Side-chain changes in a nanobody modelled against an archaeal M23 family metallopeptidase

The target was an M23 family metallopeptidase from a Candidatus Woesearchaeota archaeon, possibly a single domain of that protein: MSQTKNVYALPFNKKDLIKAISHPKAHFAHLSNAIDFILPLGTKVLASKAGKVIDIKVDSNKGGFEPKYNDMKFVNYLTIKHSNKEYSQYVHLKHNGSLVKIGDKVKQGQPIALSGNTGFTTAPHLHFHIFKFVKTGIGWETLKIKFKEKVFVDKTDNPVPKKFNKTLKELERVRKSLK

The starting binder was a nanobody (VHH) of 126 residues: EVQLLESGGGLVQAGDSLRLSCAASGRTLINTVMGWFRQAPGKEREFVAAIIWSEDFTYYADSVKGRFTISRDNAKNTVYLQMNSLKPEDTAIYYCAAQTRNLASNFYSSNDYDYWGQGTQVTVSS

Structure prediction before any mutation:
């Protein structure tokens, strides 16, 4: 696993951070370096580094921890291209929550979006990663992030809240029936 | 809704070249991933090539590296597959595909492509 060449700022004001998590069962393989930042719903998301906005999807107003929400049509996200062919992605954004347009050049710390709870989620958070394109695996992978700030990322295997036990059993039953 | 239309297939001799085109219409997908897949009779559909539309970054199956080149024309919303040094083993229906999901997508897997063309036949005789 490679580390970023660029140094990145936190994609939010540090005072808004409730907890940073990288759960091994959710963040593995190409996503192993992704971080979930637990933030209040609607927190301003900031560009981690200067770059160009290359993709925005903010048309979903749906989310939850049900199998159907694993379809990417329900997730909102924004992607920025940086120097050294590194890309940042900001995921689970609020419906219509972009503050920028595709093609915009942004500065580090510039507000770009509002955090949300769209797509396959158990709670409001910002899924954040830096990635590069590679010729192996699935064609891209996340990088270990060099942050300007000191940040503790909890990597322990935290159980899903009990209110989602039905969903987990249903997903497991469906998965076994398909082999 | 996106529609993809392939063209440029045909019957050629081994060693010949062909250029396939894939015109996209409807919603634009030009800032995502476009790919070519092929399916020979009695075989599973297999990956041929892909291009990251926003970057000059390309992917190829080992069997076509050095012989095939994928490219795009932003003005025409069109992806091309230049196929050189064709072999009988390249005989297949060639499909253009597009995916709108960069997150968690496998660029080599047909299951991760959301839109498909109807295909164009390429036949290479010895």
């Amino acid at each position: 696993m490679s580390q970023t060449k660029n140094v990145y700022a936190l994609p939010f004001n540090k005072k808004d951070l409730i907890k940073a998590i990288s759960h091994p069962k959710a963040h593995f393989a190409h996503l192993s370096n992704a971080i979930d930042f637990i933030l209040p719903l609607g927190t301003k998301v900031l560009a981690s580094k200067a770059g160009k906005v290359i993709d925005i999807k903010v048309d979903s107003n749906k989310g939850g921890f049900e199998p159907k929400y694993n379809d990417m049509k329900f997730v909102n996200y924004l992607t920025i291209k940086h120097s050294n062919k590194e890309y940042s992605q900001y995921v689970h954004l609020k419906h219509n929550g972009s503050l920028v347009k595709i093609g915009d050049k942004v500065k580090q710390g510039q507000p770009i979006a509002l955090s949300g709870n769209t797509g396959f989620t158990t709670a409001p958070h910002l899924h954040f990663h830096i990635f590069k394109f590679v010729k192996t695996g699935i064609g891209w992978e996340t990088l270990k992030i060099k942050f300007k700030e000191k940040v503790f990322v909890d990597k322990t295997d935290n159980p899903v809240p009990k209110k989602f036990n039905k969903t987990l059993k249903e997903l497991e039953r469906v998965r076994k029936s398909l082999k | 809704e996106v529609q993809l239309l392939e063209s440029g297939g045909g019957l050629v001799q081994a060693g010949d070249s062909l250029r396939l085109s894939c015109a996209a219409s409807g919603r634009t997908l030009i800032n995502t991933v476009m790919g070519w897949f092929r399916q020979a009779p009695g075989k599973e559909r297999e990956f041929v090539a892909a291009i990251i539309w926003s970057e000059d970054f390309t992917y190829y199956a080992d069997s076509v590296k050095g012989r095939f080149t994928i490219s795009r024309d932003n003005a025409k919303n069109t992806v091309y597959l230049q196929m050189n040094s064709l072999k009988p083993e390249d005989t297949a229906i060639y499909y253009c595909a597009a995916q709108t999901r960069n997150l968690a997508s496998n660029f080599y897997s047909s299951n991760d492509y959301d839109y498909w063309g109807q295909g164009t036949q390429v036949t290479v005789s010895s």

The site comprised target strand residues K81, Y87, V91, F133 and W140, helix residue M72, and the loop from V134 to G139. The binder initially met it with CDR2 and CDR3. Both chains are numbered sequentially, not by an antibody scheme. All structures and binding effects were computed, and none was measured. Each variant was made from, and compared with, the best design up to that point, termed the working design.

The first changes were F57I and A104Q, and their predicted effect was a tighter hold on the target. In CDR2, F57 had rested against target F133, V134 and K135, whereas the smaller isoleucine retained only F133. In CDR3, A104 had grazed target W140, and the longer, polar glutamine brushed target N70 as well. These contacts did not readily explain the gain, and neither change was tested alone. Both entered the working design.

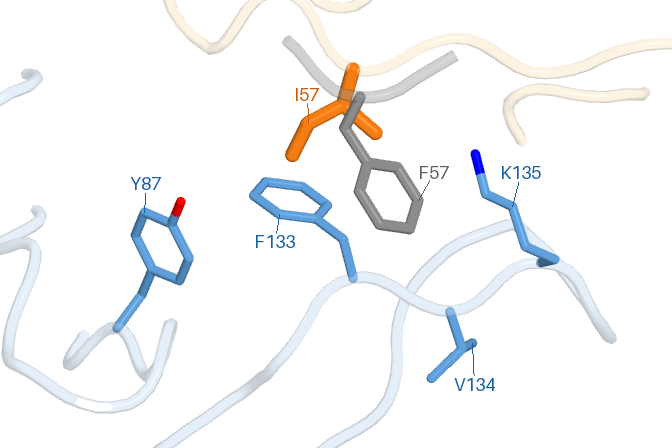
F57I is shown with target Y87, F133, V134 and K135, with the old side chain in gray, the new one in orange and target residues in blue. Only one of the repeated predictions is pictured each time, with dashes for its possible hydrogen bonds; the discussion ignores those that don't recur across predictions.

Variant T100R was annotated as affinity-enhancing in the prediction. The CDR3 threonine had made no lasting contact with the target. Arginine formed a salt bridge with target D55, hydrogen-bonded to the backbone of target I56 and lay against target K57, while binder N31 also came to rest on D55. A long, positively charged side chain probably helped by reaching an acidic residue that threonine could not. The change was carried forward.

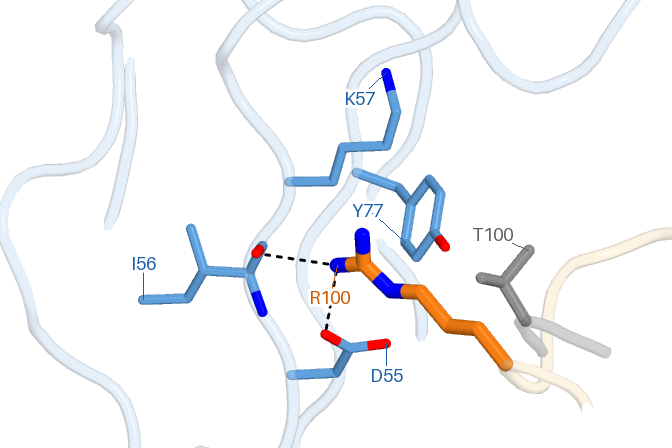
T100R is shown with target D55, I56, K57 and Y77.

According to the prediction, T28S made the binder no better or worse at holding the target. Neither threonine nor serine at this CDR1 position touched the target consistently, so the lost methyl group apparently mattered little. The working design kept T28.

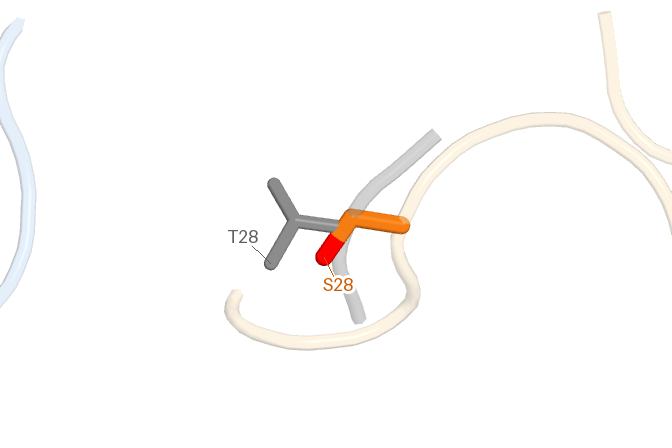
T28S is shown with no target residue near enough to draw.

The variant carrying F107L and Y108D was built from the working design and was predicted to be much the weaker binder. In CDR3, F107 had packed against target F133, G139 and W140 and shared a main-chain hydrogen bond with target I138. Y108 had hydrogen-bonded to the backbone of target K135 and rested on target G137 and I138. With both rings gone and a negative charge introduced, the binder could not be placed reliably. The pair was discarded, and the share of each change in the loss was unknown.

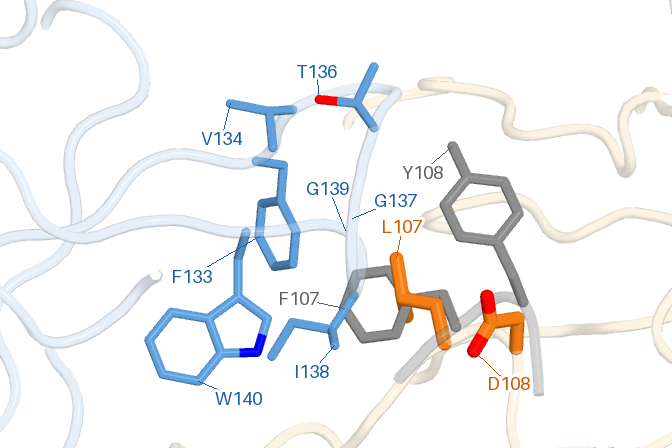
F107L and Y108D are shown with target F133, V134 and T136 to W140.

With Y108L alone, predicted binding went down sharply. Leucine only skimmed target G137, and the hydrogen bond to target K135 disappeared. Farther along the interface, binder L103 lost its contacts with target H30, Y77 and H129. Hydrophobicity alone thus seemed insufficient at position 108, and the tyrosine may have helped hold the rest of CDR3 in place. Y108 was retained.

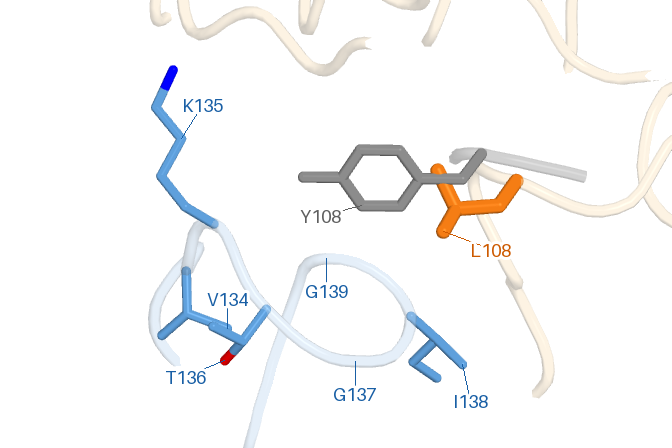
Y108L is shown with the target loop from V134 to G139.

When Y59H and F107Y were introduced together, modelled binding weakened greatly. Y59, in CDR2, had lain on target K135 and G139 and hydrogen-bonded to the G139 backbone. No dependable binding pose emerged for the variant. The shorter histidine may have failed to reach that backbone, or the hydroxyl added at position 107 may have fitted poorly beside target F133 and W140. The two effects could not be separated, and neither change was kept.

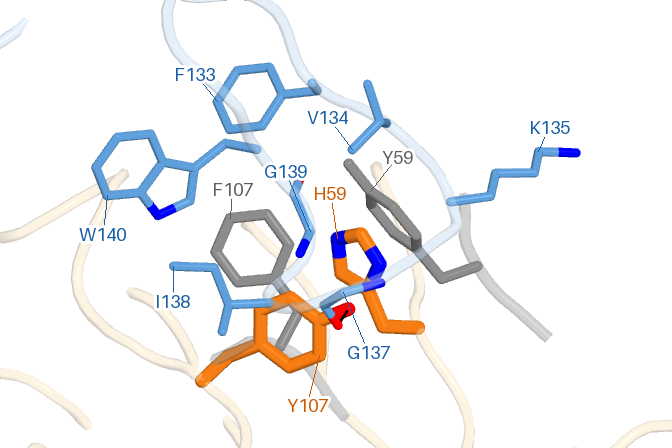
Y59H and F107Y are shown with target F133, V134, K135 and G137 to W140.

The next change was Y108G, and its computed effect was a far looser hold on the target. Glycine had no side chain to replace the tyrosine's packing or its hydrogen bond to target K135, and it may also have made CDR3 more flexible. The binder's position became uncertain, and the variant was set aside.

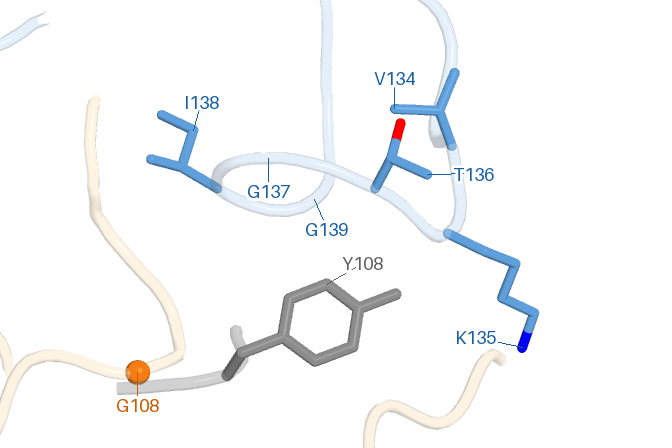
Y108G is shown beside target V134 to G139.

Variant E55S was annotated as strongly affinity-lowering in the prediction. The CDR2 glutamate had formed a salt bridge with target K81 and a hydrogen bond with target Y87, packing against both. Serine made only glancing contact with target Y87 and F133. Although polar, it was uncharged and presumably too short to serve the same partners. The working design kept E55.

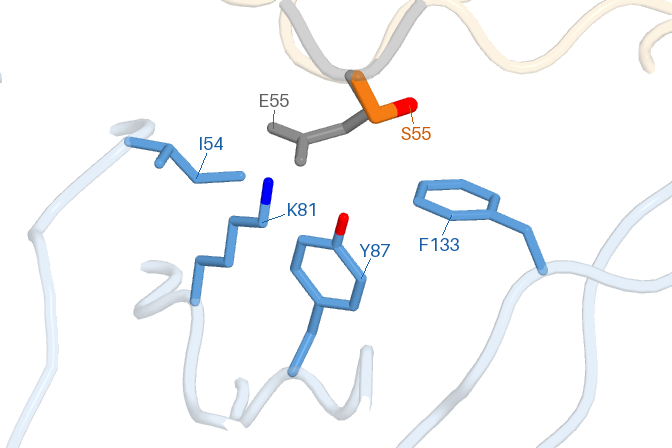
E55S is shown with target I54, K81, Y87 and F133.

According to the prediction, N31R with Y108T made the binder much worse at holding the target. N31, in CDR1, had packed against and hydrogen-bonded to target D55. Arginine could in principle pair with that aspartate, but the variant gave no trustworthy pose in which to check. Because replacing Y108 had been costly even by itself, the result said little about N31R. Both changes were dropped.

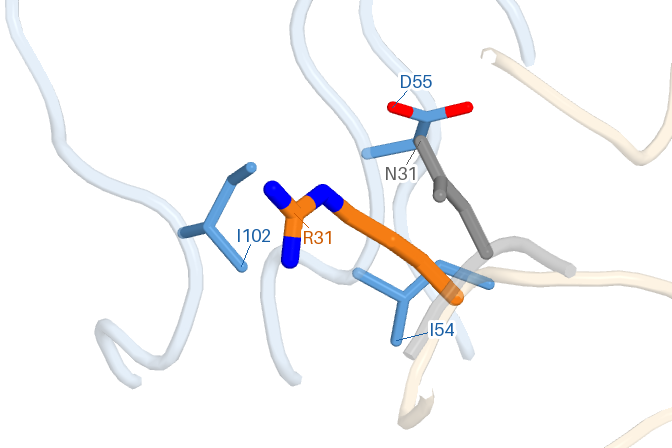
N31R is shown with target I54, D55 and I102.

The Y108Q variant, built from the same working design, was expected to be by far the weaker binder. Glutamine can form hydrogen bonds, yet it made no stable target contact here, and the binder shifted. Binder R101 gained contact with target M72, but binder N31 and R100 lost their respective hydrogen bond and salt bridge to target D55. The disturbance therefore extended well beyond the altered residue, and the change was not adopted.

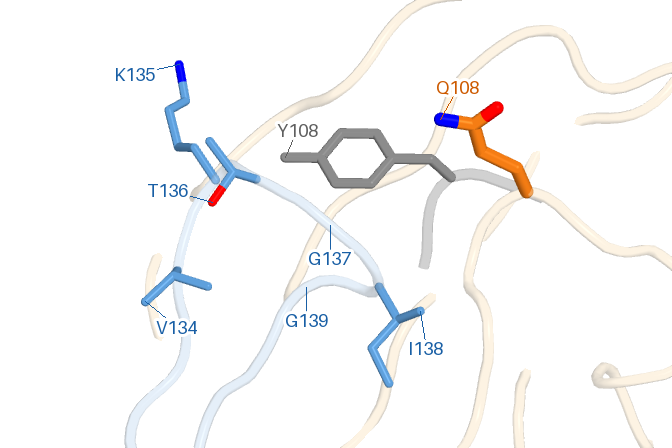
Y108Q is shown with target residues V134 through G139.

With Y108N, predicted binding went down steeply. The shorter amide also found no lasting partner. Binder N31 gained a hydrogen bond to the backbone of target I54, and binder F107 gained packing on target I138. However, F107 came off target F133, binder L103 left target Y77, and binder Q104 lost a hydrogen bond to the backbone of target N70. Taken together, the replacements suggested that position 108 needed both the tyrosine's ring and the reach of its hydroxyl. Y108 again stayed.

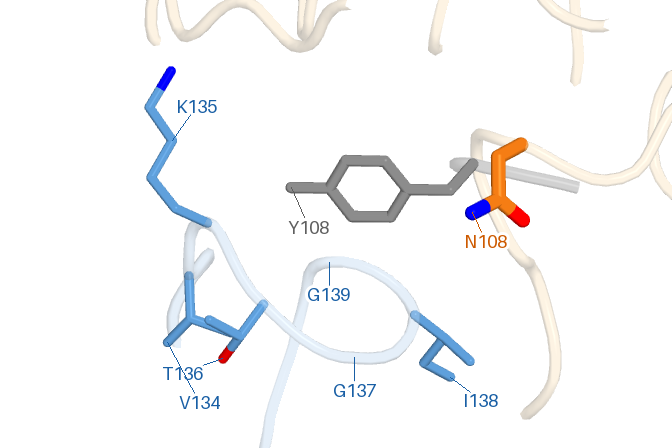
Y108N is shown next to the target's V134 to G139 loop.

When E55K and N106P were introduced, computed binding weakened markedly, and no reliable pose was obtained. Lysine put a positive charge where glutamate had paired with target K81, which would plausibly cause repulsion. Proline replaced a CDR3 asparagine that had rested on target I138, and may have strained the backbone next to F107. Either change could have contributed, and neither was retained.

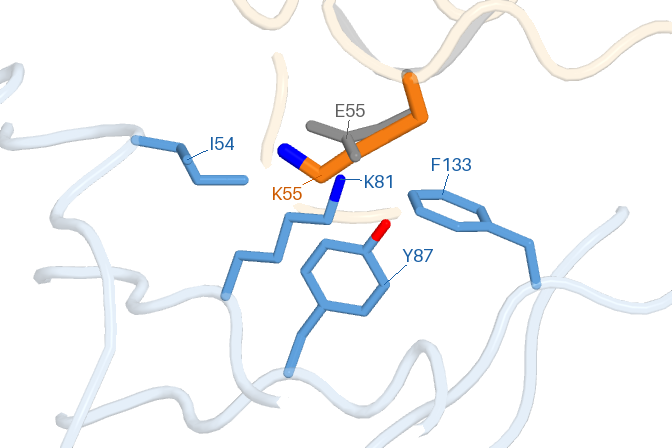
E55K is shown with target I54, K81, Y87 and F133, with the variant superimposed on the earlier design's pose.

The next change was F107A, and its predicted effect was a much looser hold. Alanine preserved the main-chain hydrogen bond with target I138 but gave up the packing on target F133, G139 and W140. Binder E55 also ceased to pack against target K81. Because the backbone bond survived, the loss pointed to the phenyl ring and its fit against the target's aromatic residues. F107 was kept.

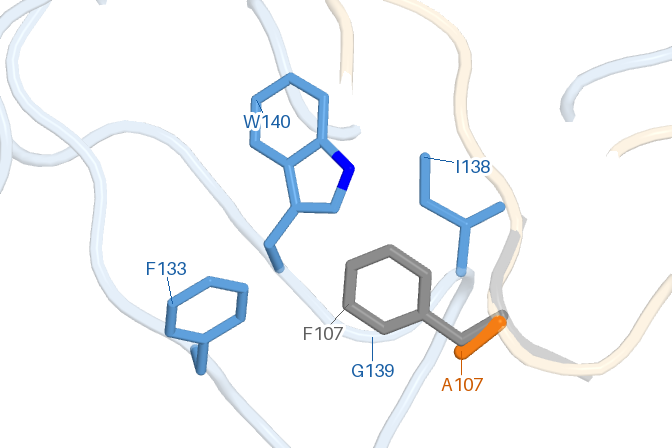
F107A is shown with target F133, I138, G139 and W140.

Variant I52P was annotated as affinity-enhancing in the model. Proline packed on target F133 just as isoleucine had, and the differences arose mostly elsewhere in CDR2. Binder S54 gained hydrogen bonds to target Y87 and, through its backbone, to target K81, while binder E55 moved its packing from target K81 to K85. Binder T58 lost a backbone hydrogen bond to target K135, and binder L103 lost contact with target Y77. Proline restricts the main chain and may have settled CDR2 into a better-fitting shape. This variant became the working design.

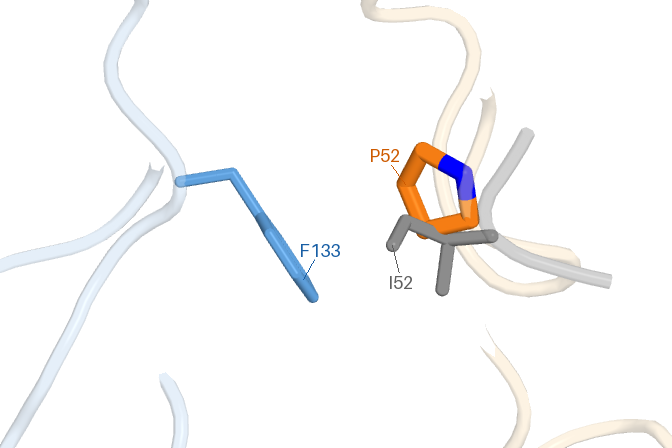
I52P is shown with target F133.

According to the prediction, I30A with R101V made the binder better at holding the target. In CDR1, alanine maintained the isoleucine's contact with target I54. In CDR3, R101 had hydrogen-bonded to target Q89 and packed on target F131, F133 and W140. Valine bonded to Q89 through its backbone and kept F131 and F133. Binder N31, L103 and S105 gained packing on target I54, L31 and W140, respectively, although L103 lost a backbone hydrogen bond to target H30. A compact nonpolar residue may have suited this aromatic patch better than a charged one, but the gain could not be assigned to either change alone. Both were kept.

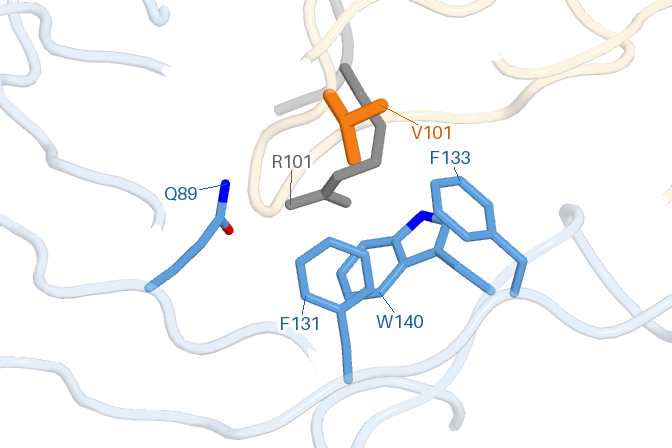
R101V is shown with target Q89, F131, F133 and W140.

The best design overall combined I30A, I52P, F57I, T100R, R101V and A104Q. It was predicted to bind far better than the starting nanobody, and its interface was modelled with confidence.

Its sequence was: EVQLLESGGGLVQAGDSLRLSCAASGRTLANTVMGWFRQAPGKEREFVAAIPWSEDITYYADSVKGRFTISRDNAKNTVYLQMNSLKPEDTAIYYCAAQRVNLQSNFYSSNDYDYWGQGTQVTVSS

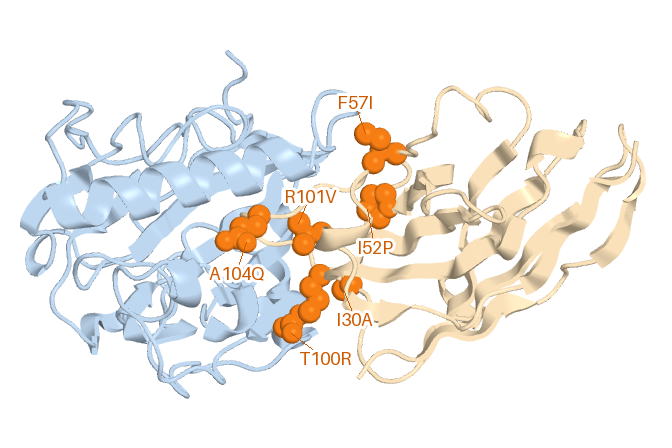
The final complex is shown with the target in pale blue, the binder in pale orange and the side chains that differ from the start as orange spheres.

For this target, the predictions favored two adjacent aromatic residues in CDR3: phenylalanine at binder position 107 against target F133, G139 and W140, and tyrosine at 108 reaching the backbone of target K135. They also favored arginine at 100 to pair with target D55, and proline at 52 beside target F133. Glutamate was preferred at 55, where it finally hydrogen-bonded to target Y87 and packed near target K85, although its earlier salt bridge to K81 was gone. Support for A30, I57, V101 and Q104, and for keeping Y59 against the target loop, came only from paired changes. Position 28 accepted either threonine or serine. The changes to avoid were removing the ring at 107, shortening the acidic side chain at 55, and replacing Y108 with a nonaromatic residue, whether polar or hydrophobic.